# Reading a nanobody interface on a TfoX N-terminal domain-containing protein

Target, TfoX N-terminal domain-containing protein from Actinomycetes: MSDETDLSYETDPDRAQAFLDEIAVEYRSDPAVEMGTMFRSPGLRVGGRIFAFLGGDQRLIVKLPRSRALEAVDTGTAHHVTMGSRTMKEWVAFPLDGNDLAGTLDTWRHAAREAHNFVARI

Starting nanobody, numbered sequentially along the chain: QVQLVESGGGLVQAGGSLRLSCAASGAIVEYMDMTWFRQAPGKEREFVAAVFANDGSTTYLPSVKGRFTISRDNAKNTVYLQMSSLKPEDTAVYYCGGFGISDENLDELRDYWGQGTQVTVSS

Backbone model:
């Protein structure tokens, strides 16, 4: 673990938000895609439907087809999302790996694109 | 299909108390993150309090902490905002919001909003 993060003393309260902002750039010319704050969670919509948003624990939560969501959980890449006692079948959370920020952003970008493509077809 | 209906607003003197209610239909409050917001004339909507589905934890706008309490009654499918020690600056339309699933679609997460209830605190 490295202690030298040259920007570590800047107040950067939300790495997850910065990653979401970078991901959102890919969609800025698509009028069907909107970025906004829903309730208290920053996220992305396509056609009015949420396909990606930030959890309160700095995780990216996306909607994937059930088989893809299960695969991501089974490989340990993502975790199930729950609402109360209900485990969501098409929603999974991708963690922020502080030891691999570039890998995290790449994973989140890919997951968001897959989620966009899934939700846009609904 | 999901409806959030606020009630309990009104006119109250400074130092008084009110309890706002948010009755939900088409969704189960226990499985939703529930929030109160308020909007005073000429101002942007402001977060007031939330209660979270997964652990029942609560959070509050600092200026209301200790005076307001959010709670939910799962048997009545209702969220409350108990307001005490009210001040003129608490005057606003109070909105109930929810984030979660509906009874109609158990795999879609959406946000929902009520129509608001007026709270007026006279000095």
């Amino acid at each position: 673990m490295s202690d030298e993060t040259d920007l570590s003393y800047e107040t950067d309260p939300d790495r997850a938000q910065a990653f979401l902002d970078e991901i959102a750039v890919e969609y800025r010319s698509d009028p069907a895609v909107e970025m906004g704050t829903m309730f208290r969670s920053p996220g992305l919509r396509v056609g009015g439907r949420i396909f990606a948003f930030l959890g309160g624990d700095q995780r990216l939560i996306v909607k994937l087809p059930r088989s893809r969501a299960l695969e991501a959980v089974d490989t340990g890449t993502a975790h199930h999302v729950t609402m109360g006692s209900r485990t969501m079948k098409e929603w999974v959370a991708f963690p922020l790996d502080g030891n691999d920020l570039a890998g995290t952003l790449d994973t989140w970008r890919h997951a968001a694109r897959e989620a966009h493509n899934f939700v846009a077809r609904i | 299909q999901v409806q959030l209906v606020e009630s309990g607003g009104g006119l109250v003197q400074a130092g008084g108390s009110l309890r706002l209610s948010c009755a939900a239909s088409g969704a189960i409050v226990e499985y939703m993150d529930m929030t109160w917001f308020r909007q005073a004339p000429g101002k942007e909507r402001e977060f007031v309090a939330a209660v979270f589905a997964n652990d029942g934890s609560t959070t509050y706008l600092p200026s209301v902490k200790g005076r307001f309490t959010i709670s939910r009654d799962n048997a009545k499918n209702t969220v409350y905002l108990q307001m005490s020690s009210l001040k003129p600056e608490d005057t606003a339309v109070y909105y109930c919001g929810g984030f979660g699933i509906s009874d109609e679609n158990l795999d879609e997460l959406r946000d929902y909003w009520g129509q608001g209830t007026q709270v007026t605190v006279s000095s």

Every structure and every outcome below is computed; none has been measured in a laboratory.

## CDR2 and the first half of CDR3

Trial 1. What happens to the starting design with N54Q/G97A, which lengthens a CDR2 amide side chain by one carbon and gives a CDR3 glycine a methyl group?

Prediction: the pair is predicted to impair binding, so the starting design remains the running best. In the starting design, the N54 side chain hydrogen-bonds to the backbone of target T82 and G84. Q54 carries the same amide but only grazes those two residues. A97, meanwhile, gains a contact with target F39 that G97 hardly makes. The two mutations arrive together, so the loss cannot be assigned to either.

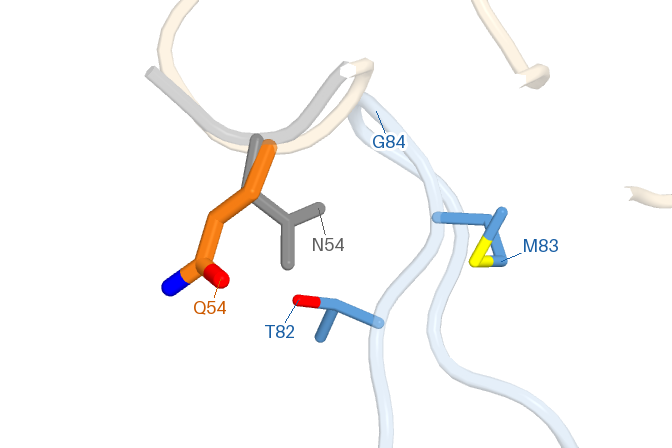
Close-up of N54Q with target residues T82, M83 and G84; the old side chain is gray, the new one orange and the target blue. These views use one predicted model apiece and draw its polar contacts as dashes; only those that persist from model to model count as bonds in the text.

Trial 2. F99 is an aromatic residue in CDR3, and N105 sits further along the same loop. How does F99L/N105D fare?

Prediction: this double mutant ranks lower than the running best and is not kept. F99 lies against target F39, I50 and F53, whereas L99 keeps only F53. Position 105 has no lasting contact with the target before or after. Y31 and I101 pick up new contacts, but N54 loses its hydrogen bonds to the backbone of T82 and G84. Leucine is smaller and not aromatic, so it probably fills this greasy patch less well, though N105D may also contribute.

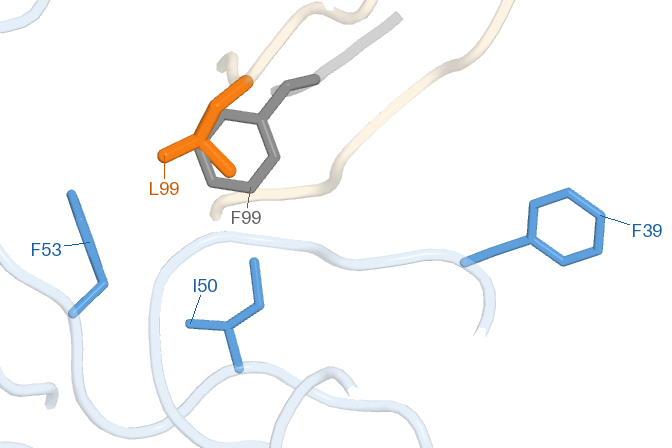
Close-up of F99L with target residues F39, I50 and F53.

## CDR2 and the acidic stretch of CDR3

Trial 3. Now try F52K/D111E: a CDR2 phenylalanine becomes a lysine, and a CDR3 aspartate becomes the longer glutamate. Is the extra length useful?

Prediction: the pair is predicted to improve binding and becomes the running best. Residue 52 has no steady partner on the target in either form. At 111, both acids form a salt bridge with target R45. D111 also touches M38; E111 exchanges that for contact with F39 and a side-chain hydrogen bond to the F39 backbone. A likely reason is that glutamate keeps the charge while reaching further, but F52K has not been tested apart from it.

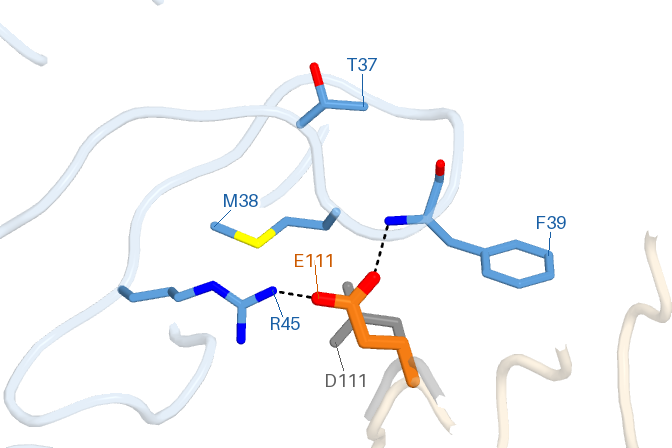
Close-up of D111E with target residues T37, M38, F39 and R45.

Trial 4. What does T59H/D107N do, swapping a small CDR2 side chain for a ring and removing a negative charge from CDR3?

Prediction: it is expected to reduce affinity, and the running best stands. D107 forms a salt bridge with target R66, and its side chain hydrogen-bonds to the K89 backbone. N107 loses both, although the backbone at 107 still hydrogen-bonds to K63 and W91. H59 gives up the faint touch that T59 has on R40, and L106 loses its backbone hydrogen bond to R86. Asparagine is neutral, so it cannot replace the salt bridge; that may explain much of the drop, with T59H an untested partner.

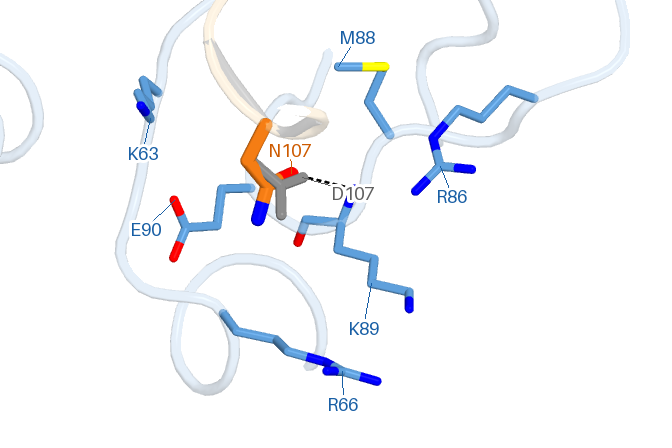
Close-up of D107N with target residues K63, R66, R86, M88, K89 and E90.

## CDR1, CDR2 and the core of CDR3

Trial 5. Y31S trims a large CDR1 side chain, and L109M replaces one nonpolar CDR3 residue with another. Does Y31S/L109M hold its ground?

Prediction: no, the pair is predicted to be deleterious and is set aside. M109 keeps all of L109's neighbors: target F53, M83, M88 and W91. S31 gains a side-chain hydrogen bond to the M83 backbone, where Y31 had only light touches. Elsewhere, T35 loses F39, and the hydrogen bonds from N54 to G84 and from L106 to R86 disappear. These scattered losses fit the lower rank, but they do not show which mutation causes it.

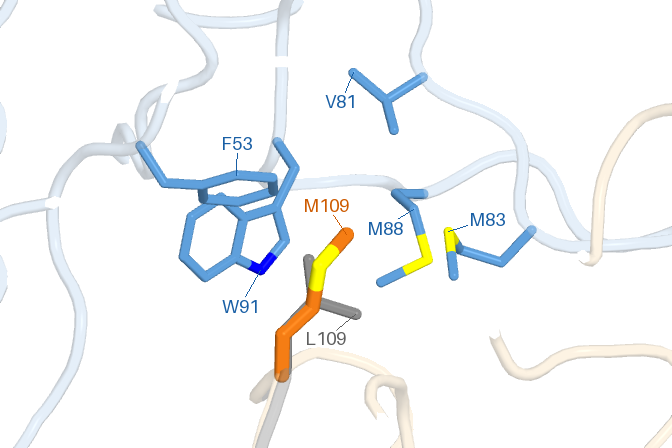
Close-up of L109M with target residues F53, V81, M83, M88 and W91.

Trial 6. G97 is at the start of CDR3. What if G97S alone adds a small polar side chain there?

Prediction: this single mutation is predicted to destabilize the complex strongly, and it is not carried forward. Its own contact scarcely changes, since both G97 and S97 only brush target F39. Nearby, D33 gains contact with F39 while W113 loses it. Those shifts look too small to account for so large a fall. Perhaps the position needs the absence of a side chain, which is glycine's distinguishing feature.

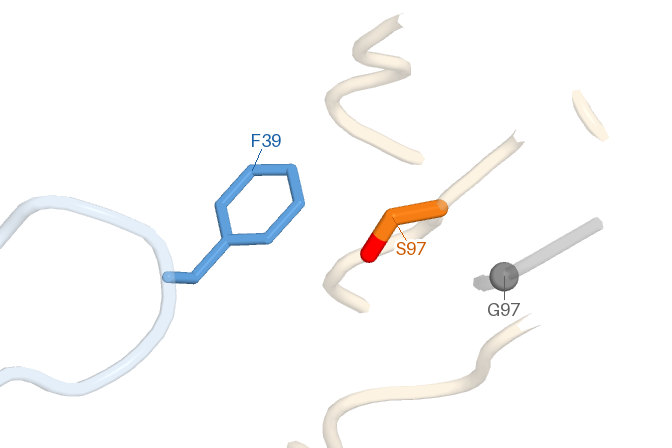
Close-up of G97S with target residue F39.

Trial 7. T59S removes one methyl group in CDR2 and keeps the hydroxyl. Does so modest a change register?

Prediction: it is predicted to be neutral, and the running best is retained. T59 and S59 both make the same faint contact with target R40. With so little resting on this side chain, a small polar replacement plausibly costs nothing.

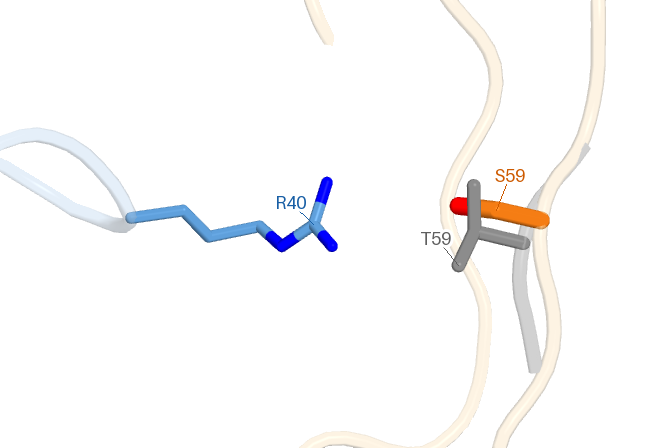
Close-up of T59S with target residue R40.

Trial 8. L106 and L109 are both CDR3 leucines. Can L106I/L109Y take their place, one by changing the branching and the other by adding an aromatic ring?

Prediction: the double mutant ranks far lower, leaving the running best unchanged. L106 hydrogen-bonds to target R86 through its backbone and also touches that residue; L109 sits among F53, M83, M88 and W91. The model does not place the variant reliably, so no new contacts can be compared. Tyrosine is larger than leucine and has a polar hydroxyl, which may suit these mostly nonpolar surroundings poorly, but L106I could share the blame.

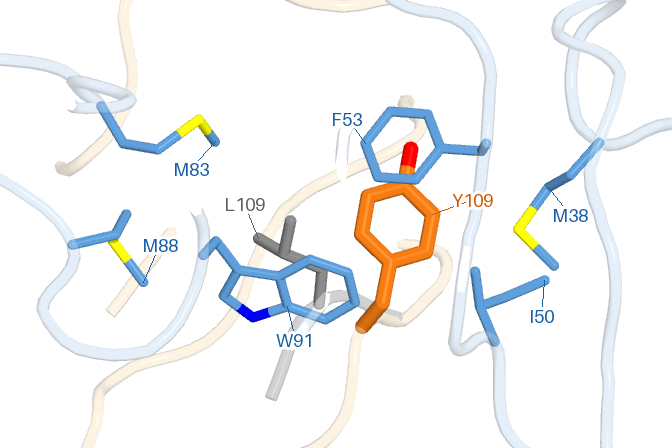
Close-up of L109Y with target residues M38, I50, F53, M83, M88 and W91.

Trial 9. A50D brings a charge into CDR2, and F99W enlarges the CDR3 aromatic. What does A50D/F99W achieve?

Prediction: it is expected to reduce affinity severely, so neither mutation is kept. On paper the contacts look healthy: D50 gains a salt bridge with target R40, and W99 retains F39, I50 and F53. One loss is the hydrogen bond from the E111 side chain to the F39 backbone. The listed contacts do not explain the scale of the decline. Tryptophan's extra bulk may be a poor fit, but this pair cannot settle the matter.

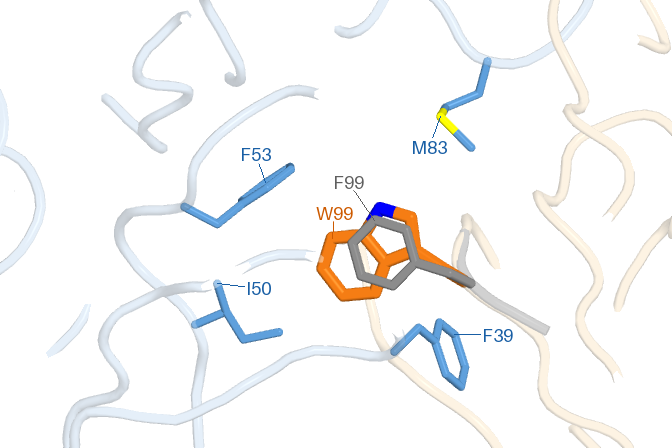
Close-up of F99W with target residues F39, I50, F53 and M83.

## The middle of CDR3, CDR2 and CDR1

Trial 10. I101P puts a rigid proline in the middle of CDR3. Does the loop accept it?

Prediction: yes, I101P is predicted to stabilize the complex and becomes part of the running best. I101 touches target M88, while P101 touches both M83 and M88. In addition, E30 hydrogen-bonds to S85, Y31 reaches R86 and E111 regains M38. Proline is nonpolar, which suits the two methionines, and its rigidity may help to hold the loop. Since this mutation comes alone, the predicted gain is its own.

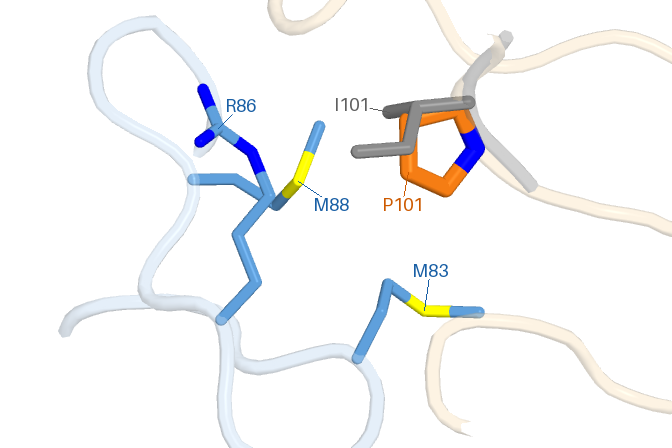
Close-up of I101P with target residues M83, R86 and M88.

Trial 11. Back to CDR2: what does N54S do, with a shorter side chain that is still polar?

Prediction: N54S ranks about level with the running best, which stays in place. This may surprise, because N54 hydrogen-bonds to the backbone of target T82 and G84 and to T82 itself, while S54 merely skims both residues. The contacts alone would suggest a loss. Perhaps water satisfies the small polar side chain, so that the net cost is low.

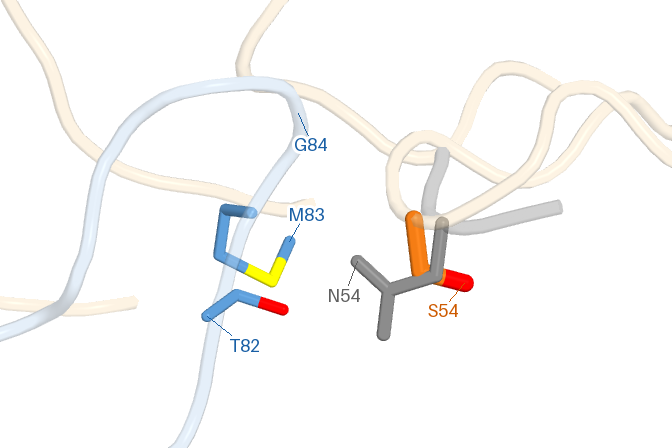
Close-up of N54S with target residues T82, M83 and G84.

Trial 12. D33E lengthens an acidic side chain in CDR1. Is more reach an advantage here?

Prediction: the mutation is predicted to be neutral and is not adopted. D33 lies lightly against target F39 and M83. E33 makes a firmer contact with F39 and adds a salt bridge with R40. A new salt bridge need not bring a net gain, possibly because both charges must give up water to form it.

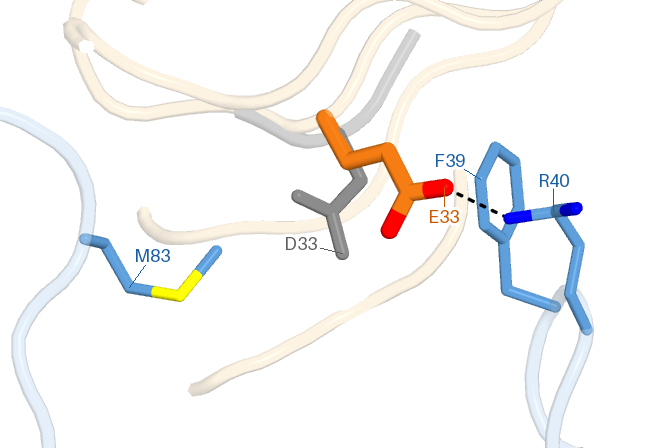
Close-up of D33E with target residues F39, R40 and M83.

Trial 13. F99Y keeps the ring in CDR3 and adds only a hydroxyl. Can so small an addition matter?

Prediction: it is predicted to impair binding badly, and F99 stays. F99 rests against target F39, I50 and F53, all nonpolar. The variant's own placement is too uncertain to yield contacts. The likeliest reason is polarity: a hydroxyl is unwelcome in such company. Here the mutation stands alone, so the predicted loss belongs to it.

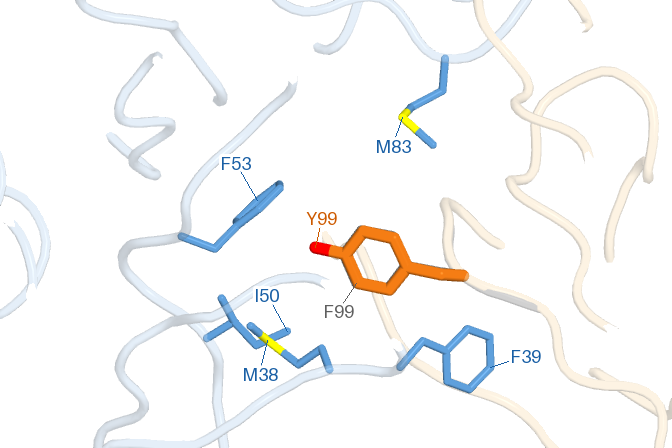
Close-up of F99Y, laid onto the earlier design's pose, with target residues M38, F39, I50, F53 and M83.

## The second half of CDR3, with CDR2

Trial 14. Would two aromatic residues in CDR3 do better than a leucine and an acid? The test is L106Y/D107W.

Prediction: the pair is predicted to be highly deleterious, and the running best survives. Y106 still touches target R86 but loses the backbone hydrogen bond to it. D107 forms salt bridges with R66 and R86; W107 has neither, retaining a backbone hydrogen bond to W91 and a new contact with K89. E30 also loses S85. Tryptophan has no charge to offer the arginines, a probable part of the problem, though L106Y is changed at the same time.

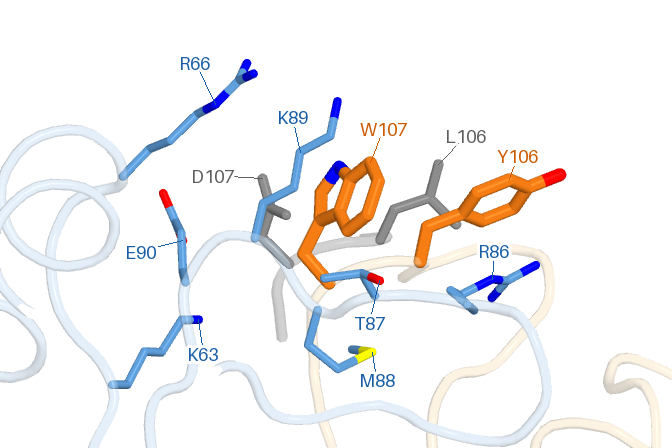
Close-up of L106Y/D107W with target residues K63, R66, R86, T87, M88, K89 and E90.

Trial 15. N54I/G97F places greasy side chains in CDR2 and at the start of CDR3. Do they pay their way?

Prediction: the double mutant ranks lower and is dropped. I54 only skims target T82 and G84, without the hydrogen bonds of N54. F97 gains F39, but F99 loses that same residue and E111 loses its hydrogen bond to the F39 backbone. The bulky newcomer may be displacing useful neighbors, although N54I could also contribute.

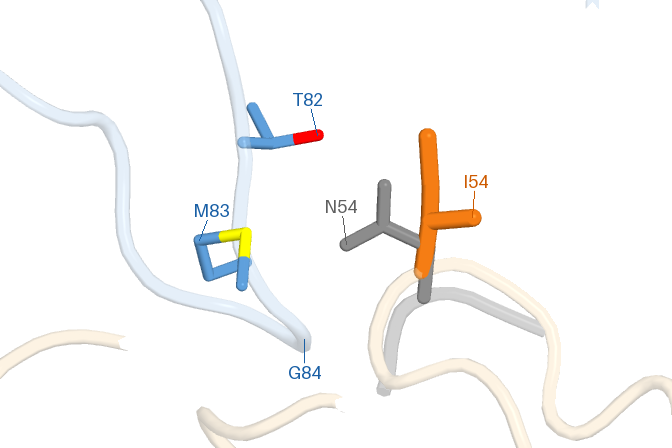
Close-up of N54I with target residues T82, M83 and G84.

Trial 16. N105D/D107E adds one acid to CDR3 and lengthens another. Does this part of the loop benefit?

Prediction: the pair is expected to enhance affinity and becomes the running best. The backbone at 107 still hydrogen-bonds to target K63 and W91. E107 keeps the salt bridge with R86, gives up the one with R66, touches M88 and K89 as well as E90, and hydrogen-bonds through its side chain to the backbone of K89 and E90. These gains come despite the like charge of E90 nearby. Glutamate's extra length at equal charge is a plausible cause; residue 105 has no steady target contact, but its share remains unknown.

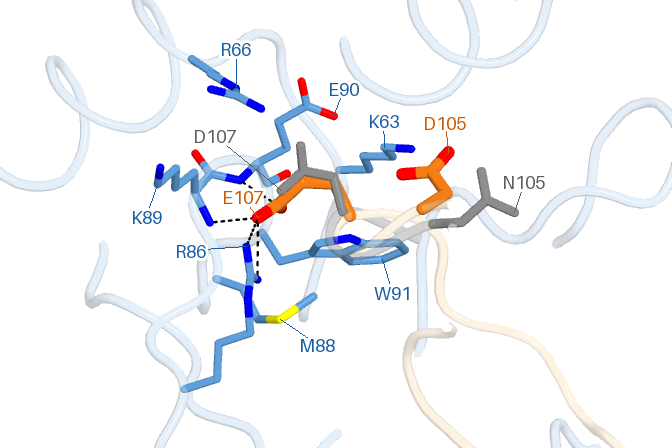
Close-up of N105D/D107E with target residues K63, R66, R86, M88, K89, E90 and W91.

## CDR3 once more, then CDR1

Trial 17. What follows from G98L/L109I, which fills a second CDR3 glycine and moves the branch point of a leucine?

Prediction: the complex is predicted to be strongly destabilized, so both residues revert. G98 only brushes target F39, while L109 sits against F53, M88 and W91. The variant's position is too uncertain for a comparison of contacts. Leucine and isoleucine are equally greasy, so shape at 109 or new bulk at 98 may be at fault; the pair does not separate them.

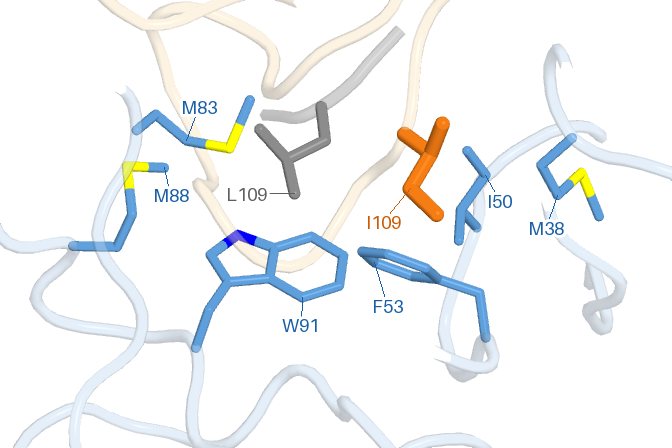
Close-up of L109I, laid onto the earlier design's pose, with target residues M38, I50, F53, M83, M88 and W91.

Trial 18. Y31H exchanges a CDR1 ring for a smaller, more polar one. Is anything gained?

Prediction: Y31H is predicted to be neutral, and the running best is left as it was. H31 keeps contact with target R86 and adds a hydrogen bond to S85. The new polar contact may simply offset the smaller ring.

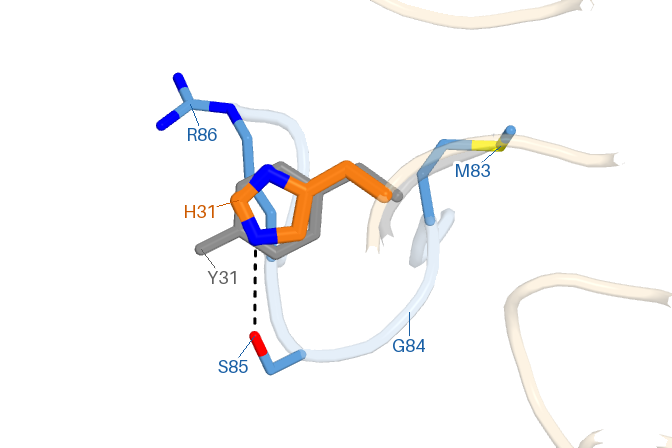
Close-up of Y31H with target residues M83, G84, S85 and R86.

The overall best is therefore the design from trial 16, carrying F52K, I101P, N105D, D107E and D111E. It is predicted to rank far above the starting nanobody.

Final design: QVQLVESGGGLVQAGGSLRLSCAASGAIVEYMDMTWFRQAPGKEREFVAAVKANDGSTTYLPSVKGRFTISRDNAKNTVYLQMSSLKPEDTAVYYCGGFGPSDEDLEELREYWGQGTQVTVSS

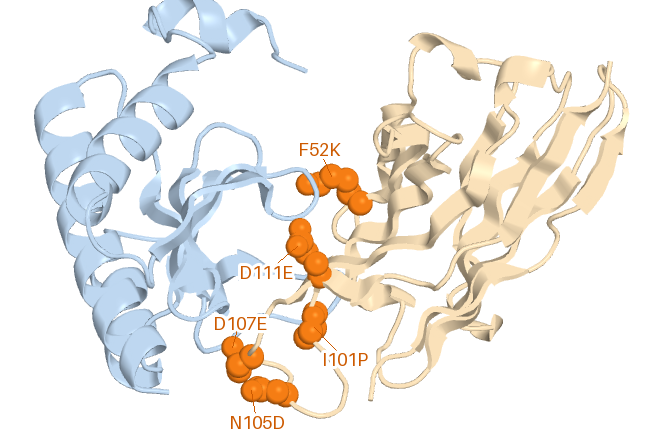
The whole final complex, with the target pale blue, the binder pale orange and the side chains that differ from the start shown as orange spheres.

## What this target wants from a binder

The predictions favor a CDR3 that combines a greasy center with well-placed acids. At 99 they favor phenylalanine, against target F39, I50 and F53. Tyrosine fails clearly on its own, while leucine and tryptophan appear only in losing pairs. At 109 they favor leucine, beside F53, M88 and W91; methionine, tyrosine and isoleucine all sit in losing pairs, so that case is strong but not isolated.

Around this center, the target offers positive charge. Glutamate at 111 meets R45, and glutamate at 107 meets R86 while also reaching the backbone of K89 and E90. Both arrive in winning pairs, so their partners may share the credit. At 107, the uncharged asparagine and tryptophan both belong to losing pairs. Proline at 101, against M83 and M88, has the clearest support, having been tried alone.

Glycine is the safest choice at 97: serine alone is strongly unfavorable, and alanine and phenylalanine come in losing pairs. Keeping G98 and L106 is also prudent, though neither has been tested singly. Some positions are forgiving: T59S, N54S, D33E and Y31H change little.

What should a designer avoid? The predictions speak against a hydroxyl on the aromatic at 99, a side chain at 97 and the loss of the acid at 107. They also caution against counting contacts as gains in themselves: a new salt bridge with R40 brings no predicted benefit in either design that forms one.